A nanobody against a bacterial UPF0033 domain

An arginine on one helix of the target, a bacterial UPF0033 domain-containing protein, meets the nanobody's CDR3 loop and hydrogen-bonds to its backbone. All structures and outcomes here come from computation, and none has been measured experimentally.

Target sequence: MGLAGCKIDSVVDITGKICPYTVMEVRDALKGIETGQVLEVITDYKPAATESIPNFCQKKKYPVEVIENSDATFRLLIKKEE

Starting nanobody: EVQLVESGGGLVQPGGSLRLSCAASGYTDGIDWEGWYRQAPGKGREFVAAIYSSGIIHYADSVKGRFTISRDNSKNTVYLQMNSLRAEDTAVYYCAAFSYDYDTGLYWGQGTQVTVSS

A model of the two together, with the target as the first chain:
């Protein structure tokens, strides 16, 4: 089941950031939400959206969905798990 | 605690090569990302290259094709091979490390000077 239909509980906009500050801000934003909640991440840095943030989520066992917009920006939806 | 020590900087002519090393010590088990930044006189710190523990590698566009980052796990050391050096590569090069699990910012080395001059 995809995350795109879920309620979004928090948004972090990391546009203009490059590694590793992209993953750092995602990590920090996830500390600000509860287990089961969904964080939306907005970024214009393709390596973060397609590689490093998904890798972080995989290591944490957090479900993630990557959505590429027509203007080459990205939305990531991350569900915080236990 | 993680400590990072850079080495390999120096003076080199344009078109030349240098190999930088970043040796990590202390509690290195949790490092997920290591990379290089540089800072030229009068400019802000600029990303150069990074390697993740997963094997993912990223380069800044300005160094792609000229610089190669690599890792020797047996020595806890990351290398930056810099070829076809140009005057604009002149900077202090900093090694940095990051852990997903530690509630900290980046660990930084002290920096090593690279000067590209005729």
């Amino acid at each position: 089941m995809g995350l795109a239909g879920c309620k979004i509980d928090s948004v972090v906009d990391i546009t203009g950031k490059i590694c590793p500050y992209t993953v750092m801000e995602v990590r920090d934003a996830l500390k600000g939400i509860e287990t089961g909640q969904v964080l939306e991440v907005i970024t214009d840095y393709k390596p973060a959206a397609t590689e490093s943030i998904p890798n972080f989520c995989q290591k944490k066992k957090y479900p993630v969905e990557v959505i590429e917009n027509s203007d080459a920006t990205f939305r990531l939806l991350i569900k915080k798990e236990e | 605690e993680v400590q990072l020590v850079e080495s390999g900087g120096g003076l080199v002519q344009p078109g030349g090569s240098l190999r930088l090393s970043c040796a990590a010590s202390g509690y290195t088990d949790g490092i997920d990302w290591e990379g290089w930044y540089r800072q030229a006189p009068g400019k802000g710190r600029e990303f150069v290259a990074a390697i993740y523990s997963s094997g993912i590698i990223h380069y800044a566009d300005s160094v792609k094709g000229r610089f190669t980052i690599s890792r020797d796990n047996s020595k806890n050391t990351v290398y930056l091979q810099m070829n076809s050096l140009r005057a604009e590569d002149t900077a202090v090069y900093y090694c940095a490390a990051f852990s997903y699990d530690y509630d900290t910012g980046l660990y930084w080395g002290q920096g090593t000077q690279v000067t590209v001059s005729s």

Numbering is sequential along each chain, not by an antibody scheme. The target's arginine is Arg27. Beside it lies a largely nonpolar patch of Ile18, Cys19, Pro20, Tyr21, Val23 and Met24, while a second helical stretch presents Glu51, Ser52, Asn55, Phe56, Lys59 and Lys60. Swaps are always in the binder, and each mutant is built from and compared with the template, the best design so far.

1. W33F and T104G alter the binder's Trp33 in CDR1, which rests on the target's Cys19 and Pro20, and Thr104 in CDR3, whose backbone bonds to Arg27. What they produce, where the target is concerned, is tighter predicted binding, and both enter the template. Phe33 and Gly104 keep those contacts, and the binder's Asp103 no longer sits near the target's like-charged Asp28. Relieved repulsion may help, though neither swap can be credited alone.

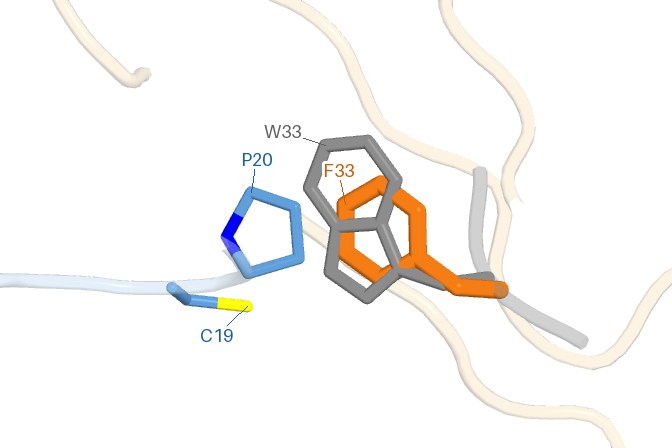
W33F beside the target's Cys19 and Pro20, with the old side chain gray, the new one orange and target residues blue. Only one of the repeated predictions is pictured each time, with dashes for its possible hydrogen bonds; the description keeps to bonds found in a majority of the models.

2. D32H and F33L replace Asp32 in CDR1, salt-bridged to the target's Lys59, and Phe33, lying against Cys19 and Pro20. Compared with the template, they produce much looser predicted binding. The complex cannot be modelled reliably, so whether the lost charge or the lost ring matters is unknown.

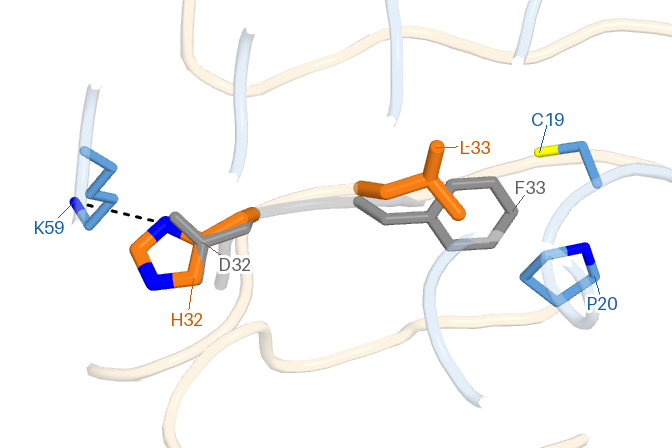
F33L and D32H with the target's Cys19, Pro20 and Lys59.

3. Y100E replaces a CDR3 tyrosine that touches the target's Val23, Phe56 and Lys59 and hydrogen-bonds to Asn55. The mutant is set against the template, and its predicted binding is found to be inferior. Glu100 pairs with Lys60, but the binder's Asp101 loses that same partner and Gly104 loses its bond to Arg27. Despite gains elsewhere, in this setting the glutamate seems to give up the ring's packing merely to displace an existing salt bridge.

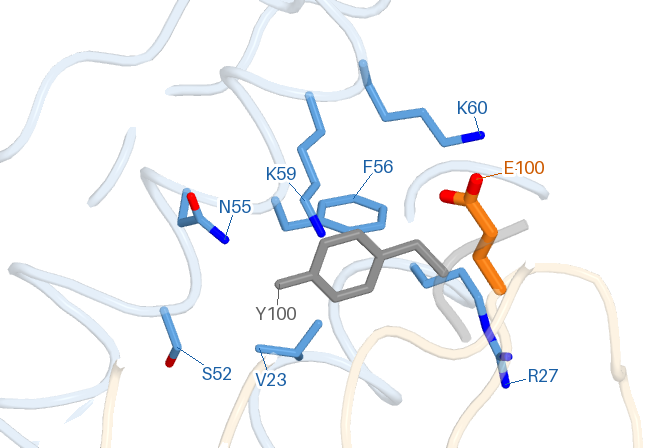
Y100E with the target's Val23, Asn55, Phe56, Lys59 and Lys60.

4. D32E lengthens the acid paired with the target's Lys59, and S54Y enlarges a CDR2 serine that only grazes Asn55. What the pair produces is far weaker predicted binding. No dependable placement of the binder emerges. Crowding against the helix is conceivable, but no contacts are available to confirm it.

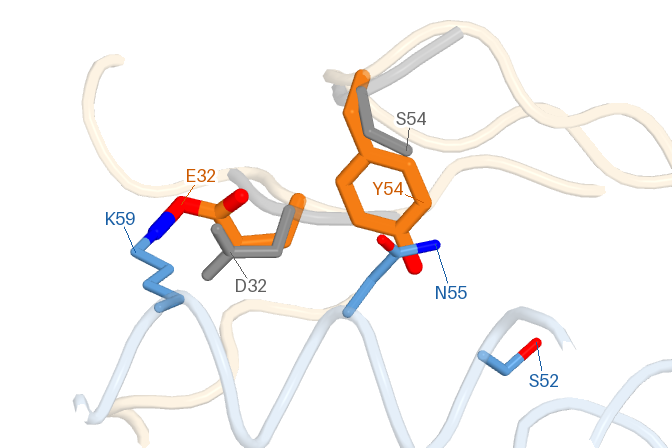
D32E and S54Y with the target's Ser52, Asn55 and Lys59.

5. Y100G removes the side chain that meets the target's Val23, Asn55, Phe56 and Lys59. Relative to the template, it produces much looser computed binding, and the binder's position becomes uncertain. Glycine offers neither packing nor charge and makes a loop more flexible, any of which could explain the loss.

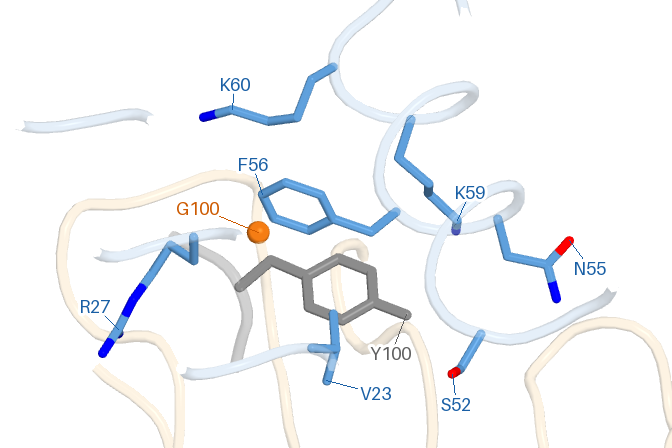
Y100G with the target's Val23, Asn55, Phe56 and Lys59.

6. Y52W changes the binder's Tyr52 in CDR2, which contacts the target's Cys19 and Ser52. Set against the template, the mutant shows superior predicted binding and takes its place. Trp52 keeps both contacts and extends to Pro20 and Val23, while the binder's Phe98 gains contact with Pro20. The broader ring probably covers the nonpolar patch more fully, outweighing the loss of Tyr100's hydrogen bond to Asn55.

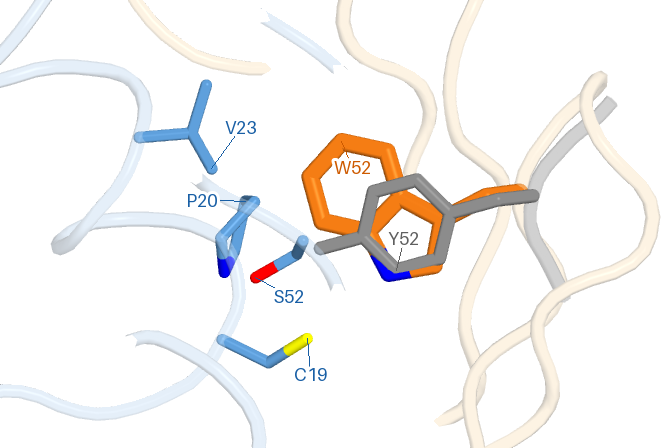
Y52W with the target's Cys19, Pro20, Val23 and Ser52.

7. Y100W and L106W enlarge Tyr100, which lies against the target's Val23, Phe56 and Lys59, and Leu106 in CDR3, against Pro20, Tyr21 and Met24. The result is far weaker predicted binding, without a trustworthy model of the complex. These already occupied sites may lack room for tryptophan, although either swap could be responsible.

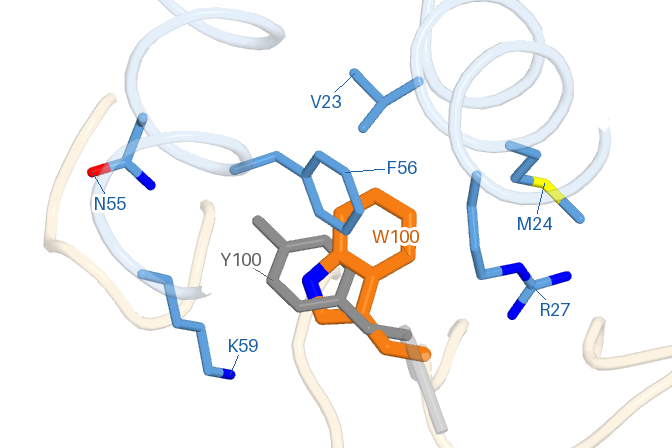
Y100W with the target's Val23, Arg27, Phe56 and Lys59.

8. D32N neutralizes the partner of the target's Lys59, and I56S shrinks a CDR2 isoleucine resting on Glu51 and Asn55. Compared with the template, they produce roughly equivalent predicted binding, and neither is kept. Asn32 has no lasting contact, while Ser56 hydrogen-bonds to Glu51 and the binder's His58 stops doing so. Either the Asp32 salt bridge is dispensable here or the serine offsets its loss.

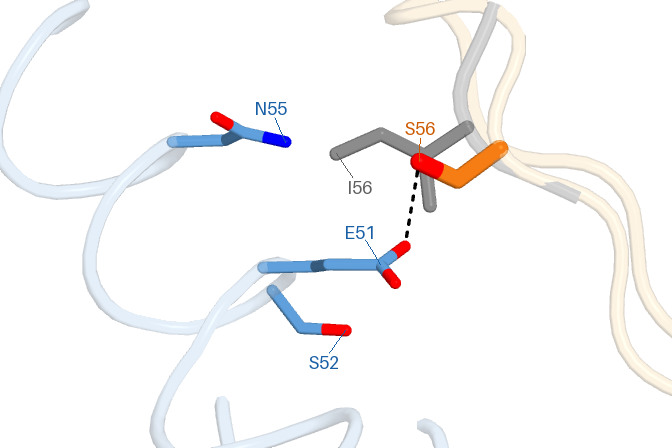
I56S with the target's Glu51, Ser52 and Asn55.

9. Y100E returns, now with Y102S. In the template, both tyrosines bond to the target's Arg27 through their backbones, and Tyr100 also touches Val23, Phe56 and Lys59. The mutant's predicted binding is found to be superior, and both swaps are carried forward. The backbone bonds survive, and Glu100 lies against Phe56 and pairs with Lys59, leaving Lys60 to the binder's Asp101. Sharing out the lysines may explain the contrast with mutant 3, but the cause could be Ser102, the intervening Trp52 or both.

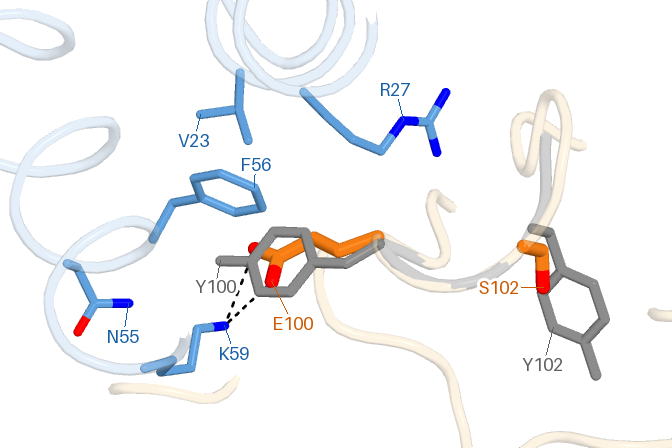
Y100E and Y102S with the target's Val23, Arg27, Phe56 and Lys59.

10. F33V and W52M replace Phe33, on the target's Cys19 and Pro20, and Trp52, on Pro20, Val23 and Ser52. What they produce is much weaker predicted binding. Val33 reaches only Pro20, Met52 reaches only the target's Ser52, and the binder's Phe98 loses Val23. The smaller side chains apparently leave the nonpolar patch poorly covered, which gains elsewhere in CDR3 do not repair.

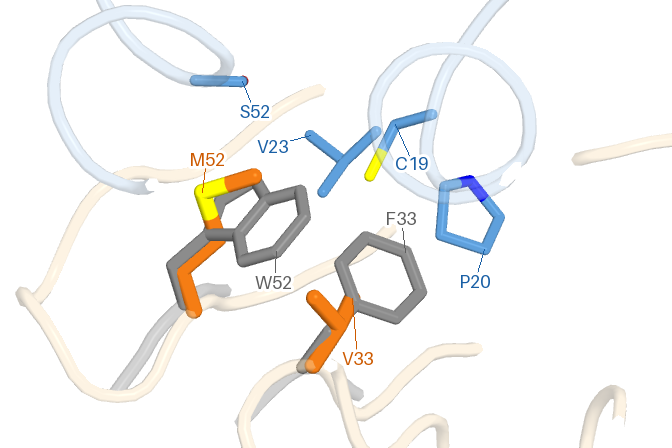
W52M and F33V with the target's Cys19, Pro20, Val23 and Ser52.

11. E100D shortens the glutamate that touches the target's Phe56, pairs with Lys59 and bonds through its backbone to Arg27. Against the template, it produces far looser predicted binding. Asp100 retains Phe56 and Lys59, but the Arg27 bond disappears and the binder's Phe98 leaves Pro20. Charge alone is thus insufficient, perhaps because the shorter acid must pull the loop out of position to reach the lysine.

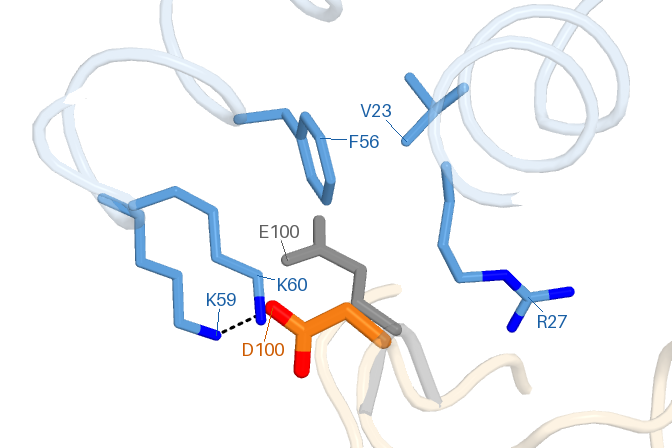
E100D with the target's Arg27, Phe56 and Lys59.

12. I56S and G104Y alter Ile56, against the target's Glu51 and Asn55, and Gly104, whose backbone bonds to Arg27. Set against the template, the mutant has inferior predicted binding. Ser56 again takes over the Glu51 bond from the binder's His58, while Tyr104 only brushes Arg27. The lost backbone bond is a plausible cause, though the swaps are not separated.

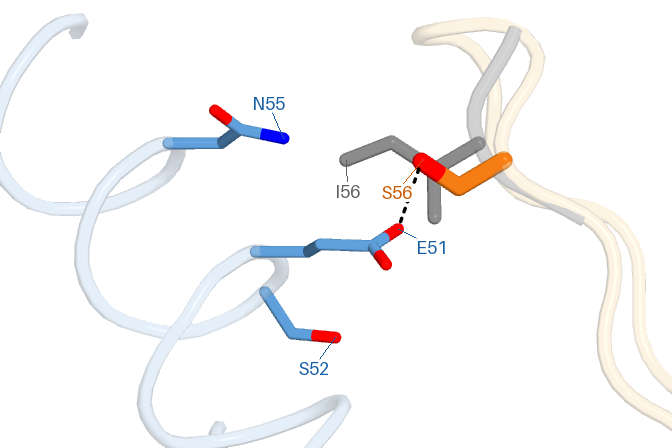
I56S with the target's Glu51, Ser52 and Asn55.

13. D32Y and D101N remove the acids paired with the target's Lys59 and Lys60, respectively. What follows is much weaker predicted binding. Tyr32 settles against Phe56, Asn101 finds no stable partner, and the binder's Glu100 loses both Phe56 and Arg27. Since mutant 8 tolerates an uncharged residue 32, the likelier causes are intrusion by the tyrosine, loss of the Lys60 bridge or both.

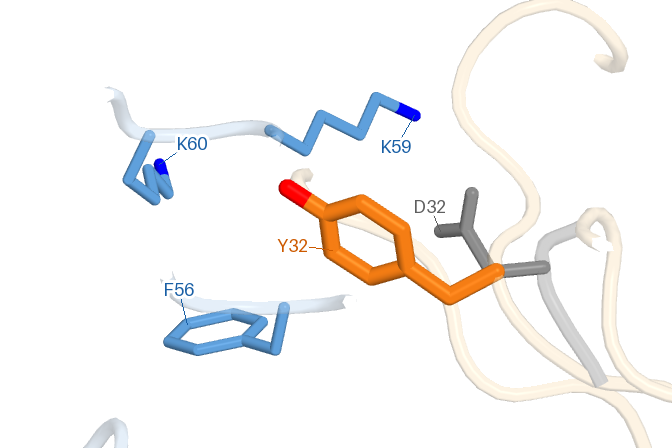
D32Y with the target's Phe56, Lys59 and Lys60.

14. E100R and G104S change Glu100, which meets the target's Phe56 and Lys59, and Gly104, both bonded through their backbones to Arg27. Compared with the template, they produce far looser computed binding. Ser104 keeps its bond, whereas Arg100 loses its own and sets a positive charge beside Lys59. Repulsion in place of a salt bridge is the likeliest explanation, though the serine may contribute.

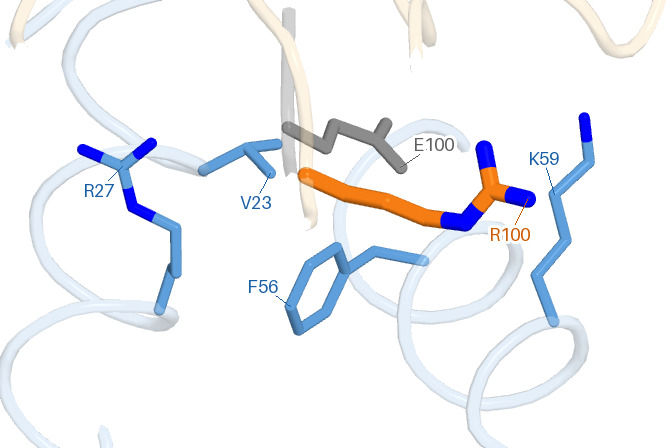
E100R with the target's Arg27, Phe56 and Lys59.

15. F33I and G104V put branched side chains in place of Phe33, on the target's Cys19 and Pro20, and Gly104, at Arg27. The mutant's predicted binding is found to be greatly inferior, and no reliable arrangement of the complex is obtained. As in mutants 2 and 10, an aliphatic residue 33 accompanies a large loss, suggesting a preference for a ring, but each case includes another swap.

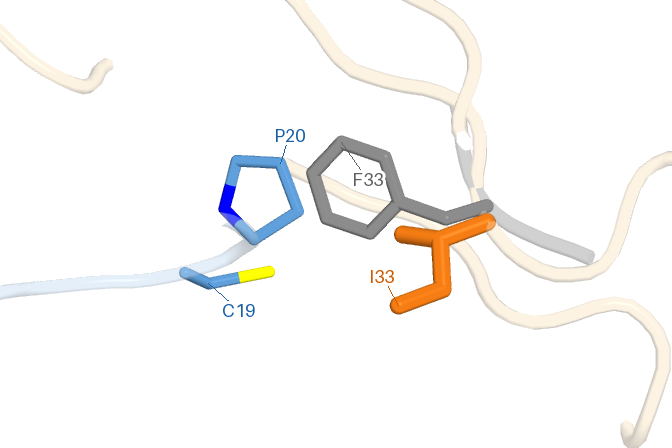
F33I with the target's Cys19 and Pro20.

16. E34N changes a CDR1 glutamate with no persistent target contact, and I56S again replaces the isoleucine on the target's Glu51 and Asn55. What they produce is tighter predicted binding, and both are kept. Ser56 hydrogen-bonds to Glu51, a sensible match for a polar surface, while Asn34 makes no steady contact. Because I56S also appears in an unchanged mutant and a poorer one, the contacts do not fully explain the gain.

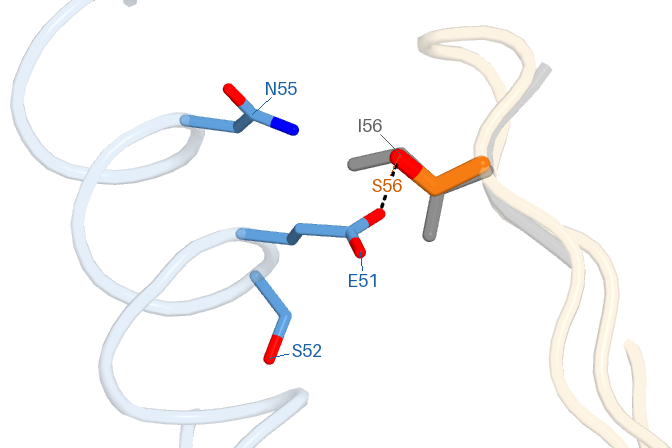
I56S with the target's Glu51, Ser52 and Asn55.

The best design overall is mutant 16, which carries W33F, E34N, Y52W, I56S, Y100E, Y102S and T104G. Its interface is modelled with confidence, and its predicted binding is far better than that of the starting nanobody.

Final nanobody: EVQLVESGGGLVQPGGSLRLSCAASGYTDGIDFNGWYRQAPGKGREFVAAIWSSGSIHYADSVKGRFTISRDNSKNTVYLQMNSLRAEDTAVYYCAAFSEDSDGGLYWGQGTQVTVSS

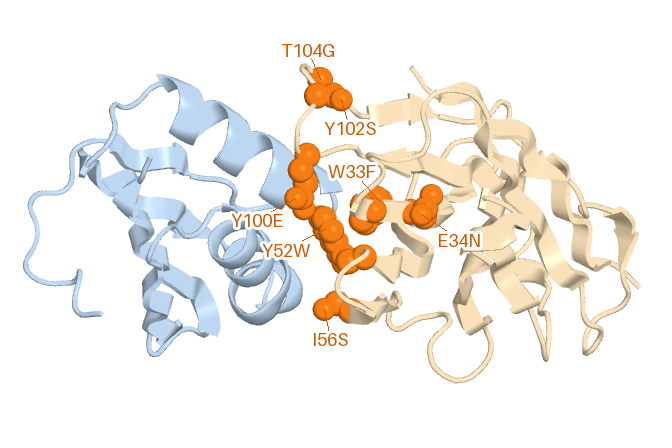
The whole final complex, with the target pale blue, the binder pale orange and side chains that differ from the start as orange spheres.

The predictions favor aromatic cover for the target's Cys19, Pro20 and Val23, supplied by the binder's Phe33, Phe98 and Trp52, the last being the only gain traced to a single swap. Framework residues Tyr37 and Phe47 and CDR3's Leu106 border this patch but are never varied alone. The target's Arg27 is held by the backbone of binder residues 99, 100, 102 and 104, with small side chains favored at the last two. Acids answer the target's lysines: Glu100 and Asp32 at Lys59, Asp101 at Lys60 and Asp103 at Lys31, although glutamate's advantage over tyrosine at 100 depends on its setting. Serines at 54 and 56 suit the polar Asn55 and Glu51.

The predictions most directly disfavor glycine or aspartate at binder position 100. On the less certain evidence of paired swaps, they also disfavor arginine there, aliphatic replacements for the rings at 33 and 52, neutralizing Asp101, and added bulk at 32, 54, 100, 104 or 106.